The target was the phage tail tube protein from Nevskia.

Target sequence: MAKKILGRATIKFDGRTVLSKKGSTLDPGGVARTPVVGSRSVHGFTEELTACSLDVKITQTDEIALEEIRAIEDATIVFEGDDGVSYVITGAFSTTTPKLAETEGEISATFSGTSCDRV

Starting nanobody, numbered sequentially rather than by an antibody scheme: EVQLQASGGGLVQAGGSLRLSCAASGRIRRINFVAWFRQAPGKEREFVTAIQWGGDGASYTDSVKGRFTISRDNAKNTVYLEMNSLKPEDTAVYYCATPEPGTRLVTASLENWAYWGQGTQVTVSS

Here is the predicted structure of the unmutated complex.
């Protein structure tokens, strides 16, 4: 069972560094078990592998635009969880269209990566 | 386009060990998973194991748990299958596979896996 981890991300791409707000979340992915509906089974589950997924909240500034975040295809992200555990996501890429929250000037973006390793 | 190269097969006696390699090339930037499947003569292709490319997650079919270990070397874009305590019933052509780039969830079902390497023969004698 994957658990989302609250924390903050440092996103490095194209020689630039962007720090997310607190309240960003990381799902490191891995093995999950899903109940098998209607199946006869001793265990009643099937296994699923999920990719790591990082949801970040970024304050909009004149240094970073929504289009630049959307275009990220190869970033290095250091995620520092509120629990004191850090992860490094390499080969990070945008997986959804970023959204601007008008009330806070906040960009919400989702990333996955080719590597997501606990430090 | 993703290209996969499986290697490392061979003939081995029961109880022996073998290591398979699956090297990935091409448009591999967004690959999140790699799996090994196998196909014995006269049987359907079956799931053996899969690994999360960028994390700790791995899944194994029950018959290989404790004997097979999947691993990766992301610097070499290569996934390995360490096979120990080999049995005659492990004899098969072994295939590595990846899903479509950007896929975020896979299962053992064949439909999850879009790109396939050529197989490598593993033969385990009594």
């Amino acid at each position: 069972m994957a658990k989302k981890i609250l924390g903050r991300a440092t996103i490095k791409f194209d020689g630039r560094t962007v720090l997310s707000k607190k309240g960003s979340t990381l799902d490191p992915g891995g093995v999950a078990r899903t109940p098998v509906v209607g199946s006869r089974s001793v265990h009643g589950f099937t296994e699923e592998l999920t990719a790591c997924s990082l949801d970040v909240k970024i304050t909009q500034t004149d240094e970073i635009a929504l289009e630049e975040i959307r275009a990220i295809e190869d970033a290095t992200i250091v995620f520092e969880g509120d629990d004191g555990v850090s992860y490094v996501i390499t080969g990070a890429f945008s997986t959804t269209t970023p959204k601007l929250a008008e009330t806070e000037g906040e960009i919400s973006a989702t990333f996955s990566g080719t590597s997501c390793d606990r430090v | 386009e993703v290209q996969l190269q499986a290697s490392g097969g061979g003939l081995v006696q029961a109880g022996g060990s073998l290591r398979l390699s699956c090297a990935a090339s091409g448009r591999i930037r967004r690959i999140n998973f790699v799996a090994w499947f196998r196909q014995a003569p006269g049987k359907e292709r079956e799931f053996v194991t899969a690994i999360q490319w960028g994390g700790d997650g791995a899944s194994y079919t029950d018959s290989v748990k404790g004997r097979f270990t999947i691993s990766r070397d992301n610097a070499k874009n290569t996934v390995y299958l360490e096979m120990n305590s080999l049995k005659p019933e492990d004899t098969a052509v072994y295939y590595c596979a990846t899903p479509e780039p950007g896929t975020r969830l896979v299962t053992a079902s064949l439909e999850n896996w879009a790109y396939w390497g050529q197989g490598t023969q593993v033969t385990v004698s009594s």

All structures and outcomes here came from a structure prediction model, and none was tested experimentally.

## Step 1: N32Q and L105R

The interaction between the target and the N32Q/L105R variant was predicted to benefit. The starting nanobody had no reliable placement, so there were no old contacts to compare. Q32 in CDR1 now hydrogen-bonded to the target's S112. R105 in CDR3 lay against the target's E48 and T50, forming a salt bridge with E48 that leucine could not make. Neither replacement could be credited separately, and both entered the parent sequence.

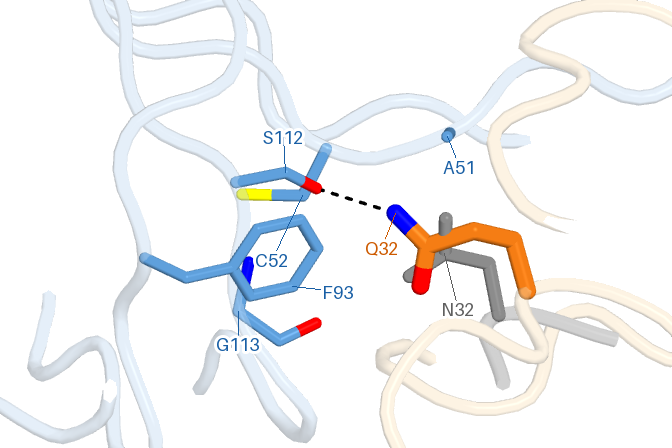
N32Q is shown near the target's A51, F93, S112 and G113, with the old side chain gray, the new one orange and target residues blue. Each close-up shows one of several predicted models, with close polar atoms joined by dashes; the text counts only contacts that most of the models share.

## Step 2: G57L

Binding was evaluated for G57L, which helped greatly in the prediction. Glycine at this CDR2 position had only grazed the target's V31 and L49, whereas leucine packed against both and against G30, probably covering a hydrophobic patch that had been left exposed. The binder's Q52 traded a hydrogen bond to the target's T50 backbone for packing on T114, which binder W53 also reached, and binder R104 gained a salt bridge with target D27. L57 was kept.

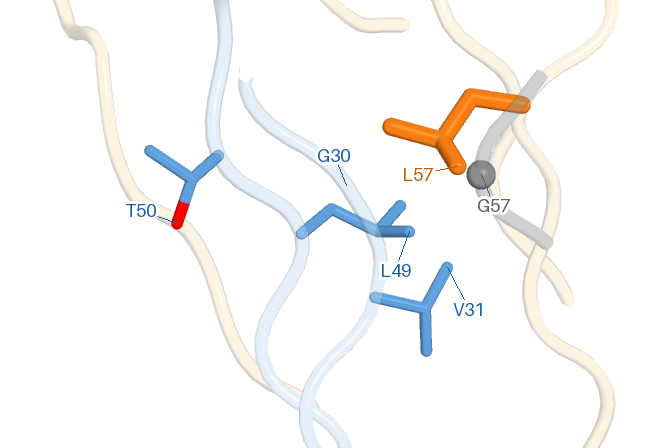
G57L is shown with the target's G30, V31, L49 and T50.

## Step 3: F33S, G54A, L57V and A108I

Under F33S, G54A, L57V and A108I, predicted binding was far worse, and no dependable pose remained. In the parent sequence, F33 in CDR1 had covered the target's L49, T50 and A51, G54 in CDR2 had shared a backbone hydrogen bond with T114, and A108 in CDR3 had brushed E47. Shrinking both F33 and L57 may have stripped too much cover from target L49, though no single cause was isolated. All four were discarded.

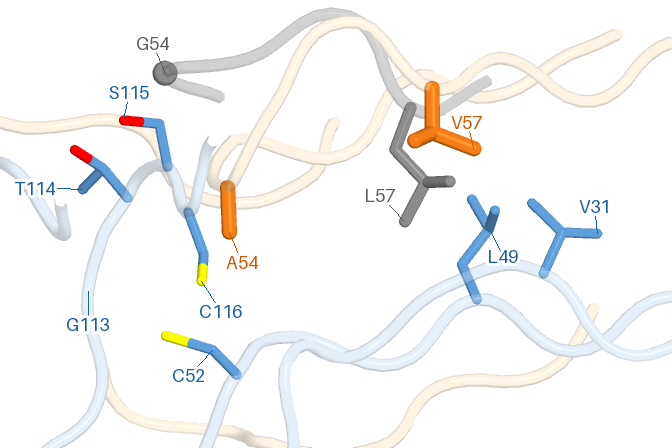
G54A and L57V are overlaid on the earlier pose, near the target's V31, L49, G113, T114 and S115.

## Step 4: G54L

The model said G54L weakened the interface. Leucine packed on the target's F93, while the backbone hydrogen bond to T114 passed from binder position 54 to D56. The binder's R30 and Q32 lost F93, and its R29 lost target E73. The loop had apparently shifted, suggesting that glycine's small size and flexibility suited the close approach to this target strand. G54 stayed.

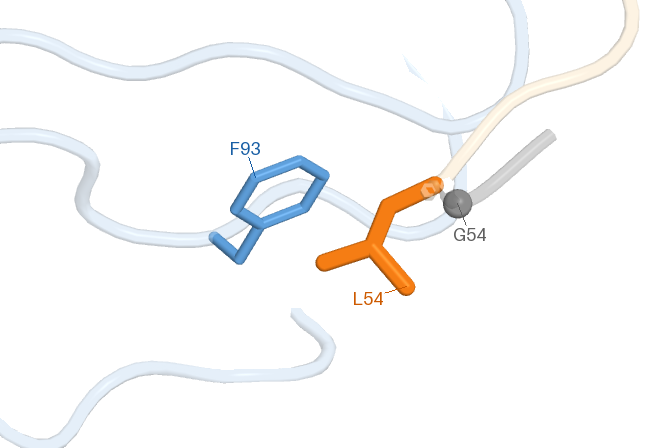
G54L is shown beside the target's F93, with the old binder overlaid on the new pose.

## Step 5: R29K, F33L, G54K and S59I

With R29K, F33L, G54K and S59I, the binder likely ranked far below the parent sequence, and the model could not place it reliably. R29 in CDR1 had touched the target's E73, while S59 in CDR2 had hydrogen-bonded to E47 and packed on E47 and L49. The variant also removed the ring at 33 and the glycine at 54. Losing that glycine was a plausible contributor given step 4, but the effects could not be separated. None was kept.

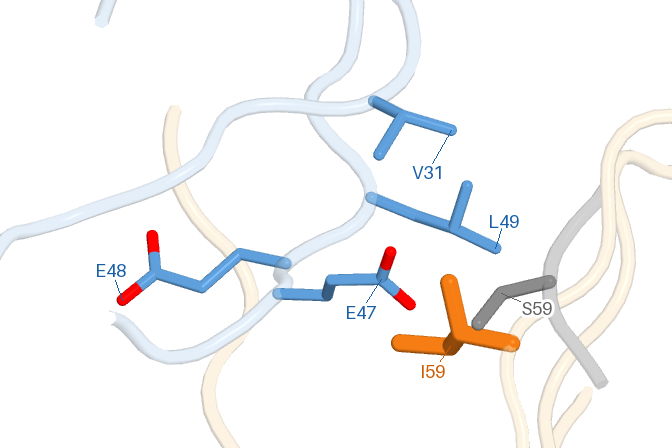
S59I is shown with the target's V31, E47, E48 and L49.

## Step 6: R104P

Engineered into the parent sequence, R104P roughly preserved predicted binding. In CDR3, arginine had made a salt bridge with the target's D27, hydrogen-bonded to the A51 and C52 backbone, and packed on S53. Proline retained only the backbone-to-backbone hydrogen bond with A51. That link may have mattered more than the side chain, or proline's rigidity may have offset the losses. The parent sequence was unchanged.

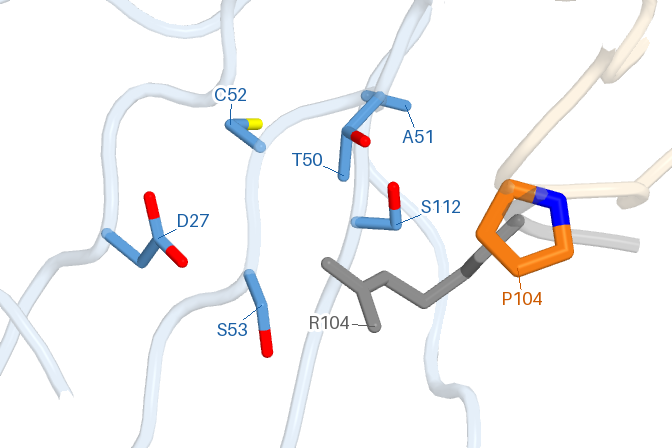
R104P is shown with the target's D27, A51, C52 and S53.

## Step 7: S59V

The modelled interaction between the target and the S59V variant was essentially unaffected. Valine gave up serine's hydrogen bond to the target's E47, still packed on E47 and L49, and reached V31. Binder R104 also picked up target S112. Added nonpolar contact seemed to balance the lost polar one, and S59 stayed.

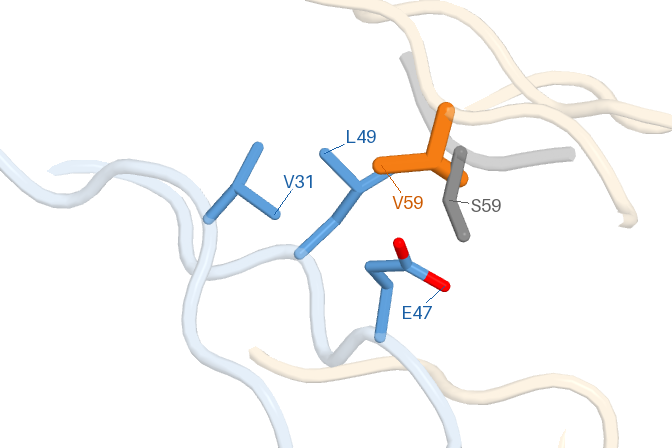
S59V is shown with the target's V31, E47 and L49.

## Step 8: F33Y, I51M, R104P and T107N

Binding was evaluated for F33Y, I51M, R104P and T107N together, which helped according to the model. Y33 packed on the target's L49 and A51, no longer on T50, and added hydrogen bonds to the L49 and A51 backbone. M51 in CDR2 just reached L49, where isoleucine had made no consistent contact. P104 again kept only its backbone bond to A51, and N107 in CDR3 rested on E48 as threonine had.

Elsewhere, the binder's R29, Q52 and S59 lost packing on target E73, T114 and L49, respectively. The source of the gain was unclear, and all four replacements entered the parent sequence.

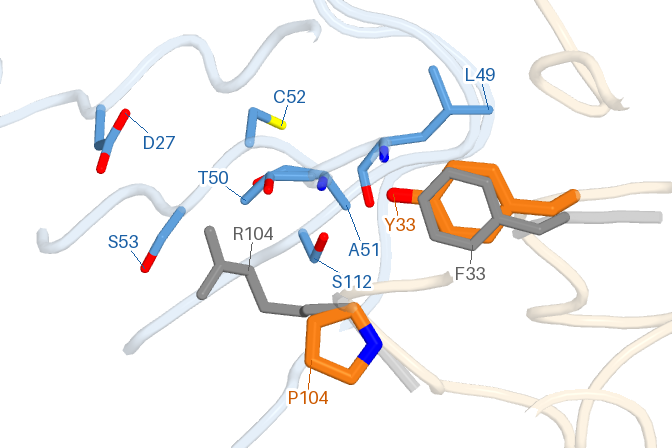
R104P and F33Y are shown with the target's D27, L49, T50, A51 and C52.

## Step 9: Q32L

Under Q32L, binding was expected to be worse. Glutamine had packed on the target's F93 while hydrogen-bonding to S112 and the G113 backbone. Leucine kept F93 and reached T114, but could not make those bonds. Binder W53 lost T114, and a new salt bridge from binder R29 to target E73 did not rescue the variant. The position appeared to need a polar tip, so Q32 stayed.

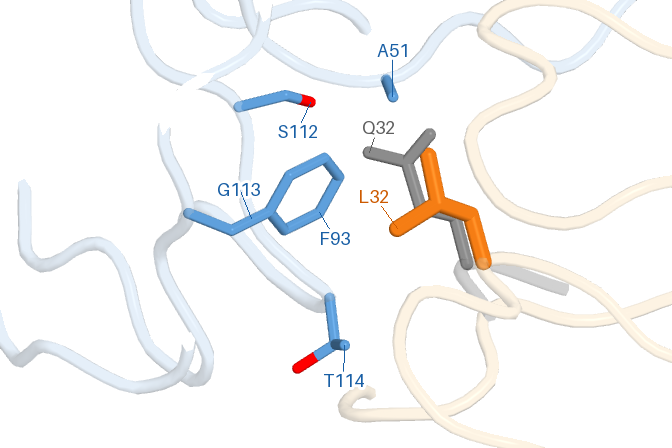
Q32L is shown with the target's F93, S112, G113 and T114.

## Step 10: V106I

The model said V106I weakened the interface severely. Both residues, in CDR3, packed on the target's L49 and shared a backbone hydrogen bond with it. However, binder Y33 moved a hydrogen bond from the L49 backbone to that of T50, binder R105 lost its packing on E48, and binder P101 gained F93. The extra carbon may have crowded a tight fit, although these shifts did not fully explain so large a drop. V106 stayed.

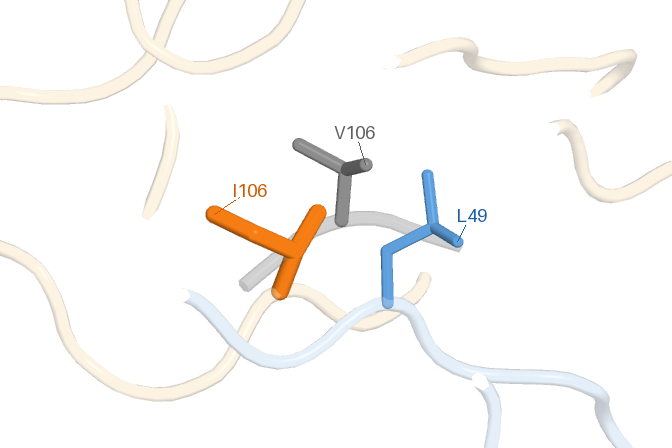
V106I is shown beside the target's L49.

## Step 11: Y33F

With Y33F, the binder likely ranked alongside the parent sequence. Phenylalanine lost the hydrogen bonds to the target's backbone but packed across L49, T50 and A51, and binder S59 regained L49. This reversal suggested that the hydroxyl was dispensable and had not by itself driven the gain in step 8. Y33 was retained.

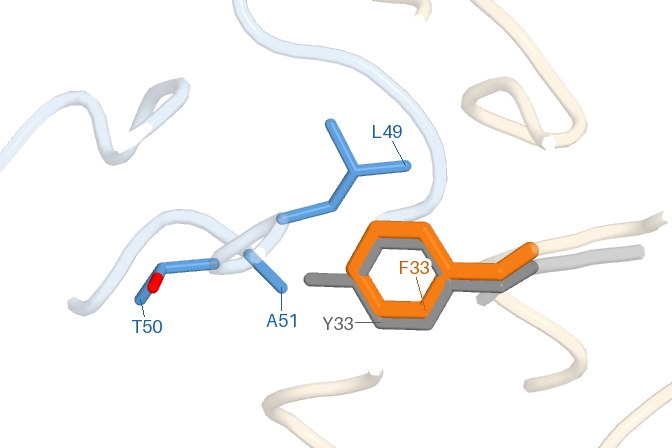
Y33F is shown with the target's L49, T50 and A51.

## Step 12: R30W, G102L, R105H and V106Y

Introduced into the parent sequence, R30W, G102L, R105H and V106Y sharply loosened predicted binding, leaving no trustworthy pose. R30 in CDR1 had packed on the target's F93, G102 in CDR3 had skimmed it, and R105 had lain on E48 and T50. Since even isoleucine had fared badly at 106, tyrosine was a likely source of crowding, though the others could have contributed. All were dropped.

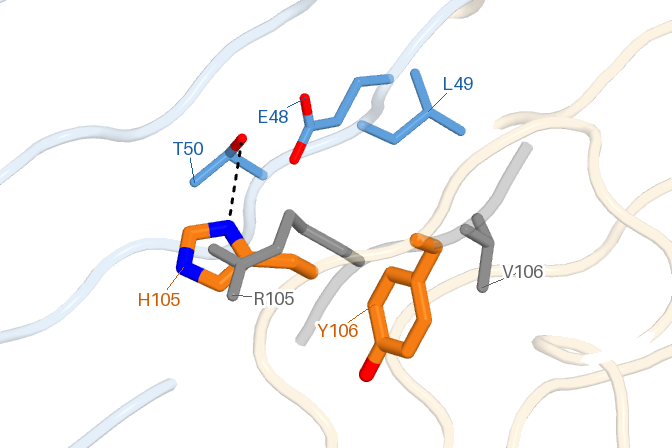
R105H and V106Y are shown with the target's E48, L49 and T50.

## Step 13: G54F and N107F

The interaction between the target and the G54F/N107F variant was predicted to suffer badly, and its placement became uncertain. Large rings replaced the glycine that bonded to the target's T114 backbone and the polar residue beside its acidic E48. Either could have been responsible, although every variant lacking G54 had fared worse. Neither was kept.

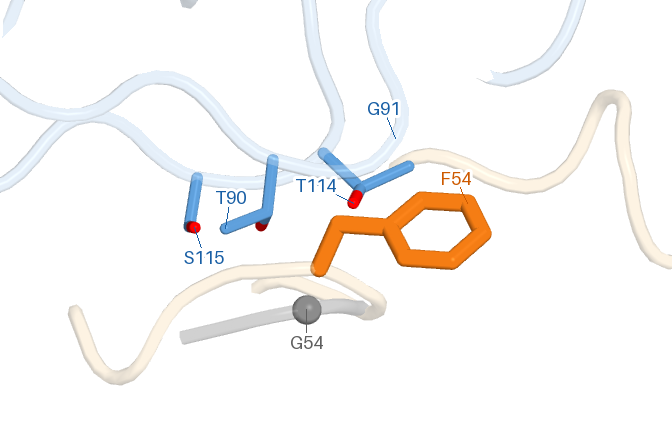
G54F is overlaid on the earlier pose, near the target's T90, G91, T114 and S115.

## Step 14: G102A

Binding was evaluated for G102A, which the model found helpful. Glycine had made only glancing contact with the target's F93, while alanine packed against the ring, and binder S59 regained target L49. The methyl group probably filled a small gap and may also have steadied CDR3. A102 joined the parent sequence.

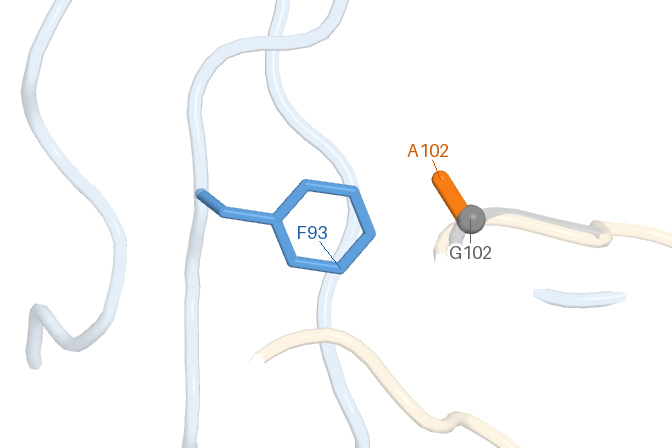
G102A is shown beside the target's F93.

## Step 15: Y33Q and A102V

Under Y33Q and A102V, computed binding was far worse. Q33 kept its packing and hydrogen bond at the target's L49 but lost A51, and V102 sat on T95 instead of F93. The binder's Q32 and S59 lost their hydrogen bonds to target G113 and E47, and R105 lost its packing on E48. New contacts from binder Q32 to target A51 and binder K65 to target E47 did not compensate. Either replacement might have shifted the pose, and both were rejected.

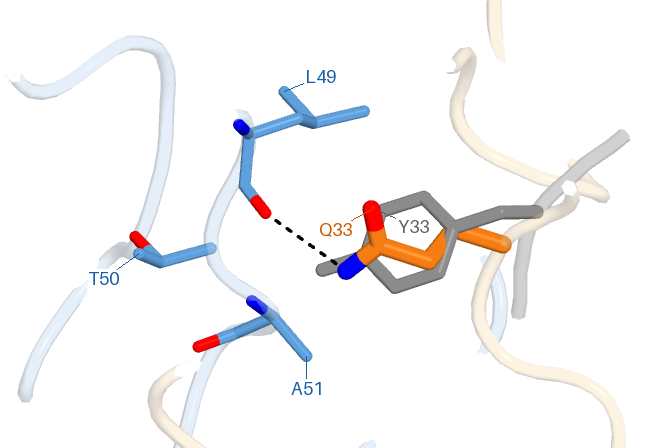
Y33Q is shown with the target's L49, T50 and A51.

## The resulting design

The best design came from step 14 and carried N32Q, F33Y, I51M, G57L, G102A, R104P, L105R and T107N. It had a confidently modelled interface and was predicted to bind far better than the start.

Final sequence: EVQLQASGGGLVQAGGSLRLSCAASGRIRRIQYVAWFRQAPGKEREFVTAMQWGGDLASYTDSVKGRFTISRDNAKNTVYLEMNSLKPEDTAVYYCATPEPATPRVNASLENWAYWGQGTQVTVSS

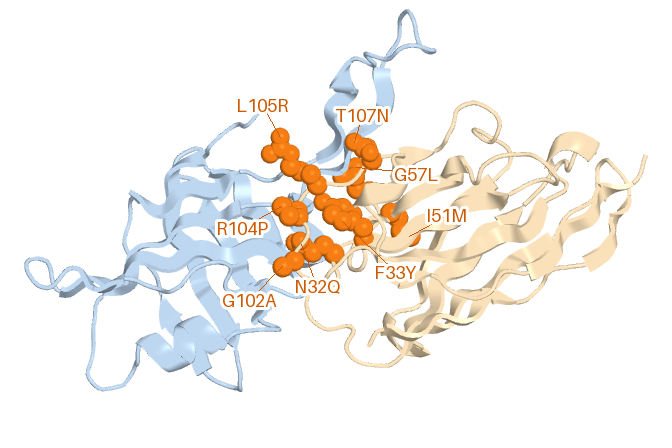
The final complex is shown with the target pale blue, the binder pale orange and side chains that differ from the start as orange spheres.

## What this target wanted

The predictions favored close coverage of the target's E47 to A51 stretch, centered on L49. That meant an aromatic ring at binder position 33, either F or Y, leucine at 57 reaching target G30 and V31, and valine at 106. The binder's P104 and V106 bonded backbone to backbone with target A51 and L49, while R105 supplied a positive charge for E48. Positions 59 and 104 were more forgiving, accepting S or V and R or P, respectively.

Around the target's F93 and S112 to S115, the predictions favored a polar glutamine at binder position 32, glycine at 54 for the backbone bond to T114, and a small alanine at 102. The binder's R30, W53 and Q52 added packing on target F93, T114 and S115, and R29 paired with target D74.

The clearest things to avoid were added bulk at binder positions 54 and 106 and a nonpolar replacement at 32. Losing the ring at 33 or going beyond alanine at 102 also looked unfavorable, though those changes were only tried alongside others.